Binder edits against a Zymoseptoria tritici CFEM protein

The target is the extracellular membrane protein CFEM domain-containing protein of Zymoseptoria tritici.

Target sequence: MHLKNYLLVAAATVLGAVDARARVRCESALTPDATMRTVCWPNGGYTDLNDGKNCCIGDGHVGDFFKKCAAQKHGKIVGIQPNTCP

Starting minibinder: NEPPEVSDEVIDRIVQRAALALIQFFRARNPDVELRITVDFRPDGVRLRVESDGGERVEVFADEDGVELEELN

The predicted pose of the binder on its target:
């Protein structure tokens, strides 16, 4: 039985259903690395494994991401994809 | 003539409401779309101006009372 794999899938599904994640990017005067450290990670997001410029962040924290990004010089939210991060 | 000062906590709630409404709107309709979003902080609330890569334009406005979403095309 692949209990561990099923639990991970079930946990991911439950977390996705309760706290689905969006793929978001903040463009600003900051470098991409600085953006990750300043806008993404402090607000509970994590680096998208497929593209390190994207932040994967839960629906419960997208507002924190938006607010922090908008506070950056020339900050703009770009490339948001509402589907769940892989 | 100045609107009441709102706390950062209230602003956080308002922005979260607007962002979530936007995300859920597009997730239900076109979850793979790429969006460009401008956050406009106003004395009476927060407005998100949104343009999709397909040319769809949407505005979301939120305040302490609620959220409104308007399709522009």
């Amino acid at each position: 039985m692949h209990l561990k794999n099923y639990l991970l899938v079930a946990a991911a599904t439950v977390l996705g259903a309760v706290d689905a994640r969006a793929r978001v990017r903040c463009e600003s005067a900051l470098t991409p690395d600085a953006t990750m450290r300043t806008v993404c990670w402090p607000n509970g997001g994590y680096t998208d494994l497929n593209d390190g410029k994207n932040c994967c962040i839960g629906d419960g924290h997208v507002g924190d991401f938006f607010k922090k990004c908008a506070a950056q010089k020339h900050g703009k939210i770009v490339g948001i994809q509402p589907n769940t991060c892989p | 003539n100045e609107p009441p000062e709102v706390s950062d906590e209230v602003i956080d709630r308002i922005v979260q409401r607007a962002a979530l409404a936007l995300i859920q709107f597009f997730r239900a309709r076109n979850p793979d779309v790429e969006l460009r979003i401008t956050v406009d902080f106003r004395p009476d609330g927060v407005r998100l101006r949104v343009e999709s890569d397909g040319g769809e334009r949407v505005e979301v406005f939120a305040d302490e009372d609620g959220v409104e979403l308007e399709e522009l095309n």

All structures and binding outcomes here are computed predictions, not measurements.

1. The starting design is the first template, meaning the best design so far. Binder I23, in helix 1, rests against target I80 and P82, and L48, in strand 2, against target F66. Are I23F and L48Y bad news for binding? Yes, predicted binding suffers badly. No reliable pose emerges; one or both aromatic rings may be too bulky for these sites.

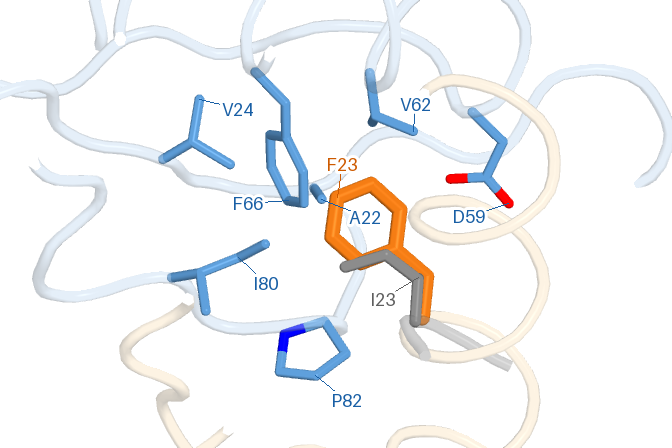
I23F overlaid on the template's pose near target F66, I80 and P82, with the old side chain gray, the new one orange and target residues blue. Dashes in these pictures mark polar contacts in a single prediction; a bond that most other predictions lack is treated as absent in the text.

2. In binder strand 1, I37 touches target F66, I77 and I80, and F41 touches target K67 and A70. Do I37Y and F41T damage binding? They do; modelled binding falls sharply. The pose becomes uncertain. Tyrosine could crowd the hydrophobic patch, while threonine could leave F41's space underfilled.

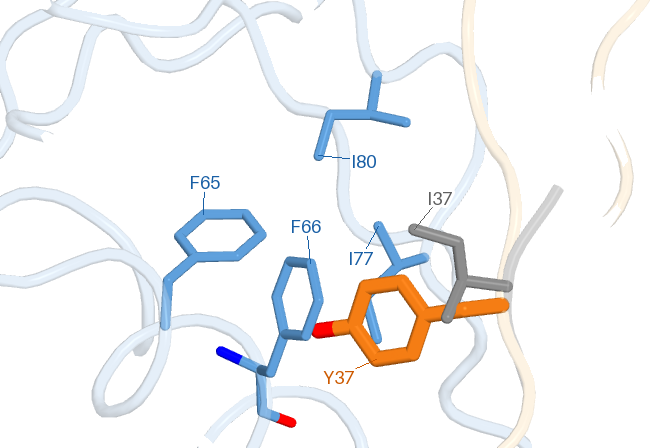
I37Y overlaid on the template's pose near target F66, I77 and I80.

3. Binder Q16, in helix 1, hydrogen-bonds to the backbone of target D59 and G63, and loop residue D32 to target N83. Would you keep Q16K with D32E, or drop it? Drop it; predicted binding suffers. K16 only rests on target G60, and E32 grazes target Q81 and N83. Losing glutamine's backbone bonds is a plausible cause.

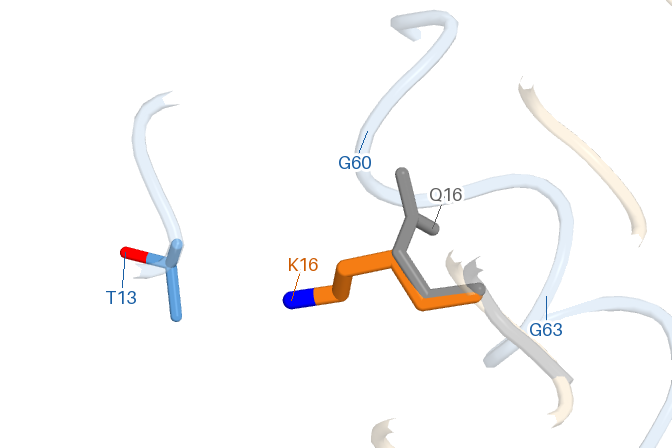
Q16K near target G60 and G63, with the old binder overlaid on the new pose.

4. Binder D8, in helix 1, brushes target K67, and loop residue E34 lies against target G79. True or false: D8M with E34N makes a weaker binder? True, it is predicted to be much weaker. There is no dependable pose. Both edits remove negative charge, but the old, modest contacts hardly explain so large a loss.

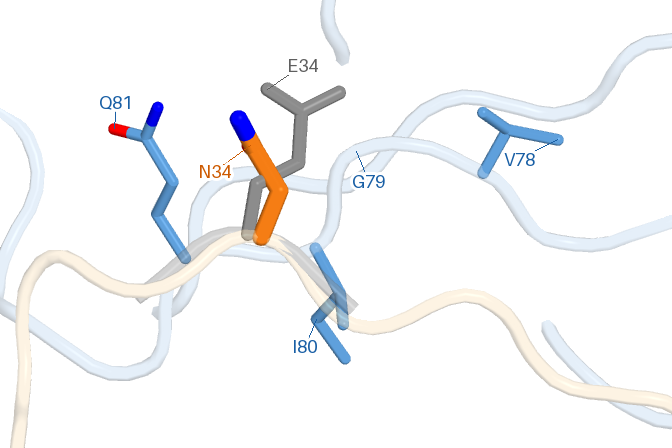
E34N overlaid on the template's pose near target G79, I80 and Q81.

5. Binder E34 meets target G79, and V39, in strand 1, meets target A70. Do E34G and V39S spell trouble? Yes, computed binding declines. G34 only skims target I80 and Q81, and S39 has no lasting contact. The smaller residues probably bury too little surface.

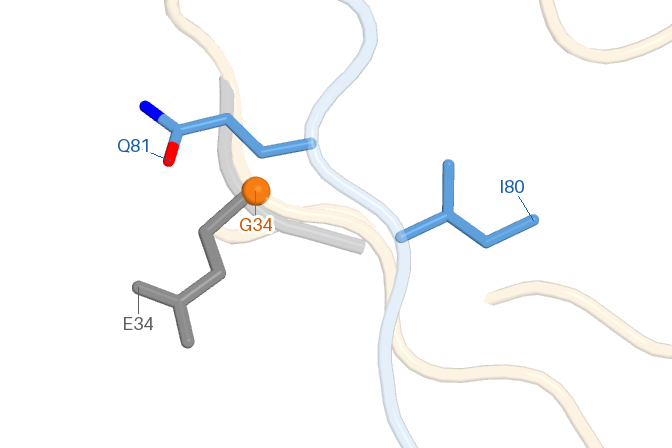
E34G near target I80 and Q81, with the old binder overlaid on the new pose.

6. Binder D32 hydrogen-bonds to target N83, while I37 pairs its backbone with target I77 and touches target F66 and I80. Do D32Q and I37V harm binding? They don't; predicted binding improves, and this becomes the template. Q32 merely brushes target Q81. V37 retains the backbone pairing and the I80 contact. Valine suits strands and may fit more easily, though neither edit can be credited alone.

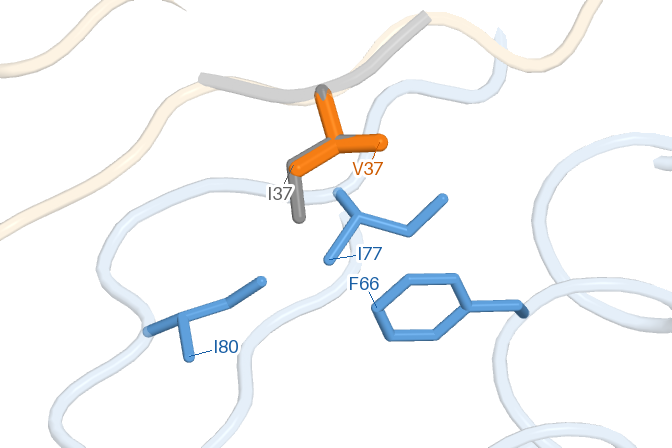
I37V near target F66, I77 and I80, with the old binder overlaid on the new pose.

7. In binder helix 1, Q16 bonds to the backbone of target D59 and G63, and R27 forms a salt bridge with D59. Should Q16R with R27K be kept or dropped? Dropped; modelled binding weakens. K27 preserves the bridge, while R16 trades its backbone bonds for a salt bridge with target D64. That charge pair seems a poor substitute.

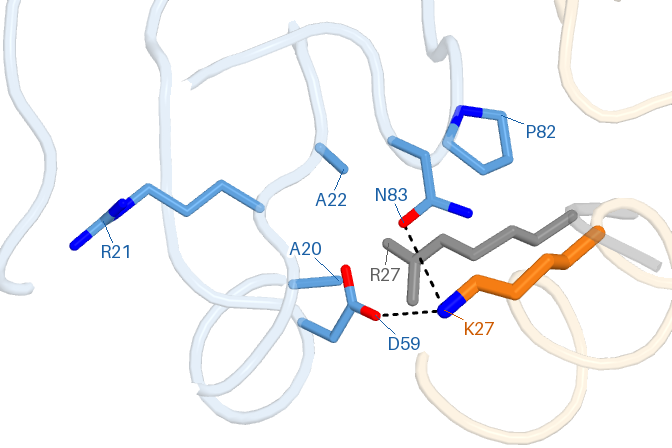
R27K near target D59, P82 and N83.

8. Binder E34 now hydrogen-bonds to target Q81, and E70, in strand 4, grazes target Y6. True or false: E34R with E70Y weakens the binder? True, expected binding drops. R34 still touches Q81 but without the hydrogen bond, and Y70 finds no steady partner. Glutamate's ability to accept that bond may matter.

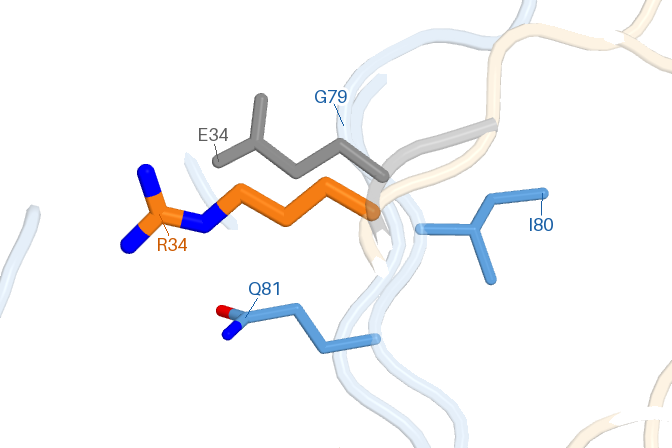
E34R near target G79, I80 and Q81.

9. Binder V15, in helix 1, sits against target G63, and E70 brushes target Y6. Are V15R and E70R bad news? Yes, predicted binding plunges. R70 makes no stable contact. R15 spreads across target G63, F66 and K67, and binder Q16 loses its backbone bonds, bonding to target D64 instead. Glycine permits a close approach that arginine probably obstructs.

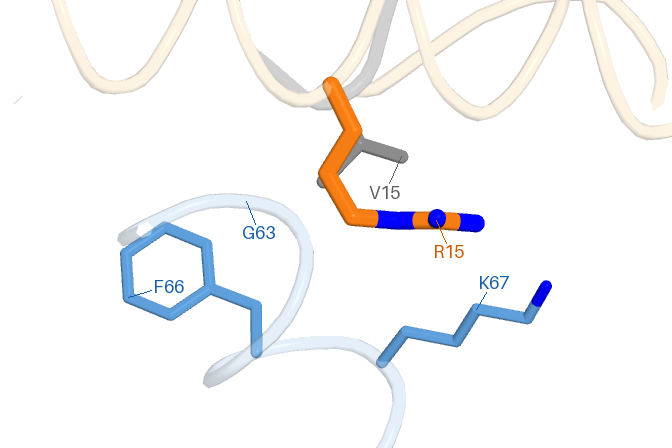
V15R near target G63, F66 and K67.

10. Binder L20, in helix 1, contacts target T13 and D59, and E34 bonds to target Q81. Do L20E and E34F impair binding? They do; computed binding suffers. E20 hardly reaches target D59 and G60, possibly repelled by the aspartate. F34 lies against Q81, but its ring cannot replace the hydrogen bond.

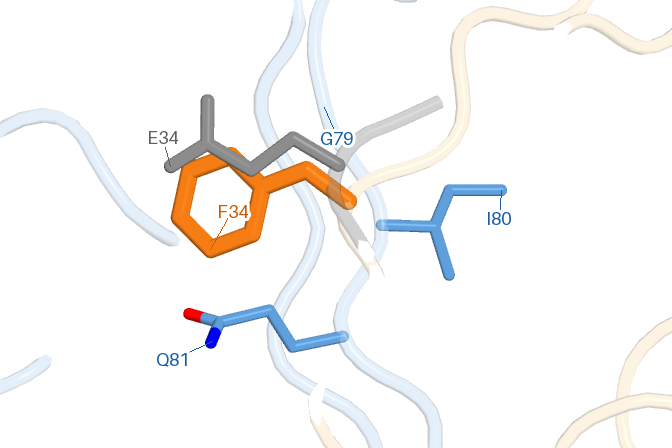
E34F near target G79, I80 and Q81.

11. In binder helix 1, D12 forms a salt bridge with target K67, and Q16 bonds to the backbone of target D59 and G63. Would you keep D12G with Q16T? No; predicted binding falls. The bridge and those bonds disappear, the pose shifts, and binder L35 loses its backbone bond to target G79. The original polar side chains probably hold the helix in register.

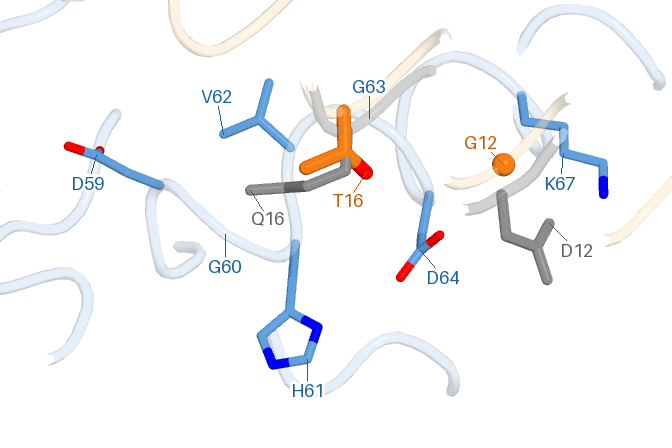
Q16T and D12G near target D59, G63, D64 and K67.

12. Binder A21 and F25, both in helix 1, have no steady contact with the target. True or false: A21R with F25Y makes a weaker binder? False, it is predicted to be stronger and becomes the template. Neither new residue engages the target consistently, so contacts do not explain the gain. The more polar pair might support the binder's own fold.

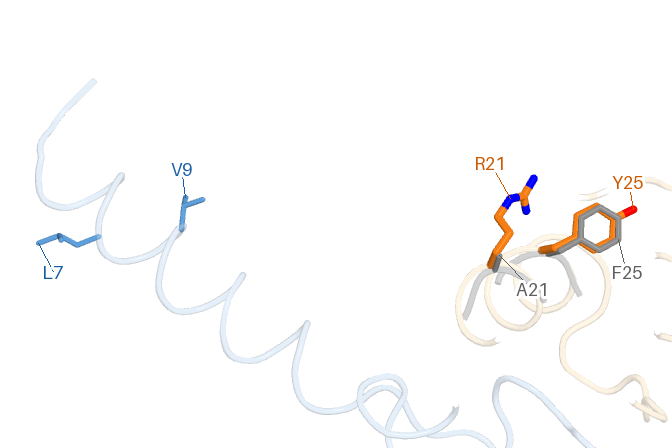
F25Y and A21R, shown with target L7 and V9.

13. Binder L20 leans on target D59, and V39 on target A70. Are L20T and V39M bad for binding? Yes, modelled binding drops steeply. T20 loses contact, while M39 reaches target F66 and I77, and binder L22 and L48 lose their hold on F66. Methionine may disturb the packing around that ring, and threonine may be too short.

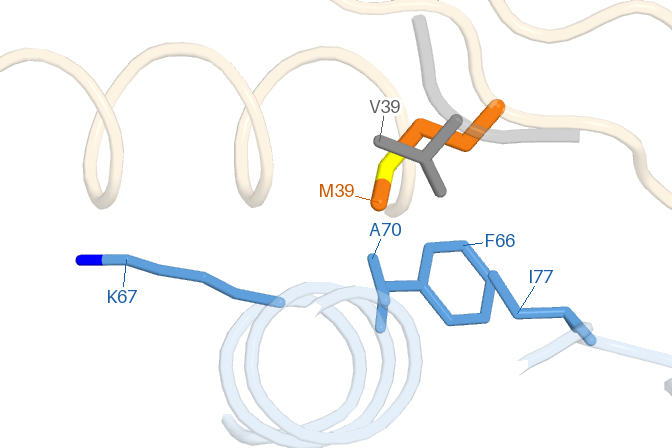
V39M near target F66, A70 and I77.

14. In the binder's loop, Q32 skims target Q81, N83 and T84, and V33 skims target I80, Q81 and P82. Do Q32N and V33A damage binding? They do; predicted binding weakens. N32 no longer reaches N83, and A33 keeps the same faint contacts. Such small differences leave the cause unclear.

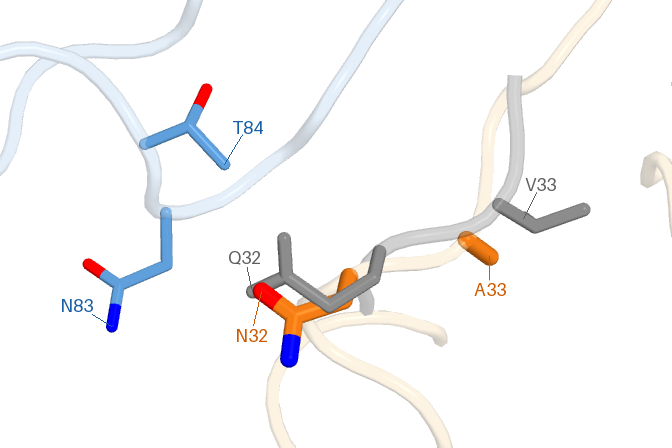
V33A and Q32N near target N83 and T84.

15. Binder V15 rests on target G63, while loop residue N30 has no regular partner. Keep V15R with N30D, or drop it? Drop it; expected binding is far weaker. D30 grazes target P82, and R15 sits near the likewise positive target K67. Binder I11 loses K67, and Q16 its bond to target D59. Repulsion may compound the extra bulk.

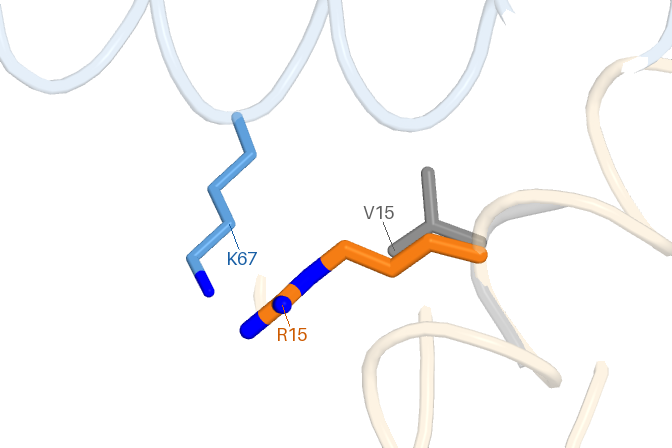
V15R near target K67, with the old binder overlaid on the new pose.

16. Binder V15 contacts target G63, and loop residue D53 makes no steady contact. True or false: V15R with D53S weakens binding? True, the predicted loss is large. S53 stays out of the interface. R15 presses on target G63 and K67, while binder I11 loses K67 and L22 loses target F66. Arginine is the likelier cause.

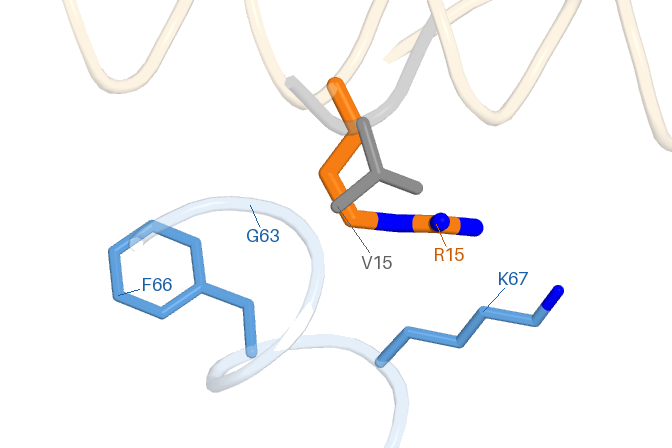
V15R near target G63, F66 and K67.

17. In binder helix 1, V15 touches target G63 and I23 touches target P82. Are V15R and I23L bad news? Yes, computed binding suffers greatly. L23 contacts target A22, D59 and P82, while R15 crowds target K67 and binder L35 loses its backbone bond to target G79. V15R accompanies a large predicted loss with every partner tried, which points to it rather than I23L.

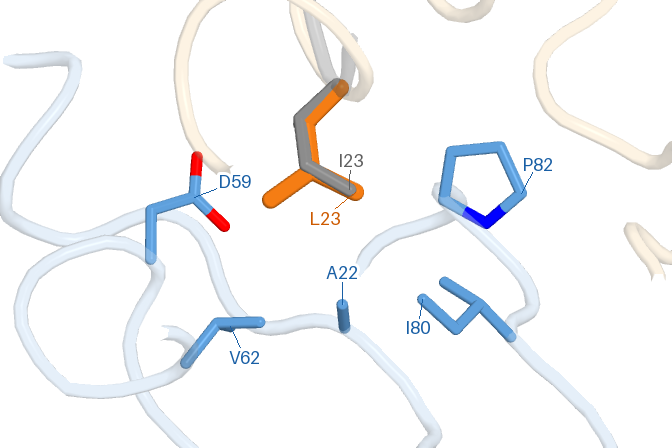
I23L near target A22, D59 and P82, with the old binder overlaid on the new pose.

The best design comes from trial 12 and carries A21R, F25Y, D32Q and I37V. It is predicted to bind far better than the start, with a confidently modelled interface.

Final sequence: NEPPEVSDEVIDRIVQRAALRLIQYFRARNPQVELRVTVDFRPDGVRLRVESDGGERVEVFADEDGVELEELN

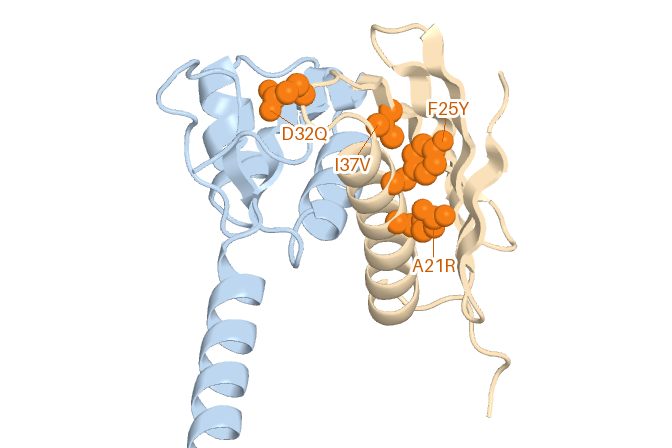
The final complex, with the target pale blue, the binder pale orange and side chains that differ from the start as orange spheres.

The predictions favor a binder whose first helix lies close against target G60 and G63. That calls for a compact V15, Q16 to bond with the target backbone, and salt bridges from binder D12 to target K67 and from binder R27 to target D59. Binder L20 covers D59, and I23 meets target P82.

Alongside the helix, binder L35 and V37 pair their backbones with target I77, G79 and I80, with binder E34 beside target Q81. Hydrophobic side chains complete the interface: binder A19, L22 and L48 around target F66, and V39 and F41 over target A70.

Since all edits come in pairs, individual preferences remain inferences. The predictions argue most clearly against arginine at binder position 15, and also against replacing Q16 or E34, acidic or short residues at 20, serine or methionine at 39, and aromatic rings at 23, 37 or 48.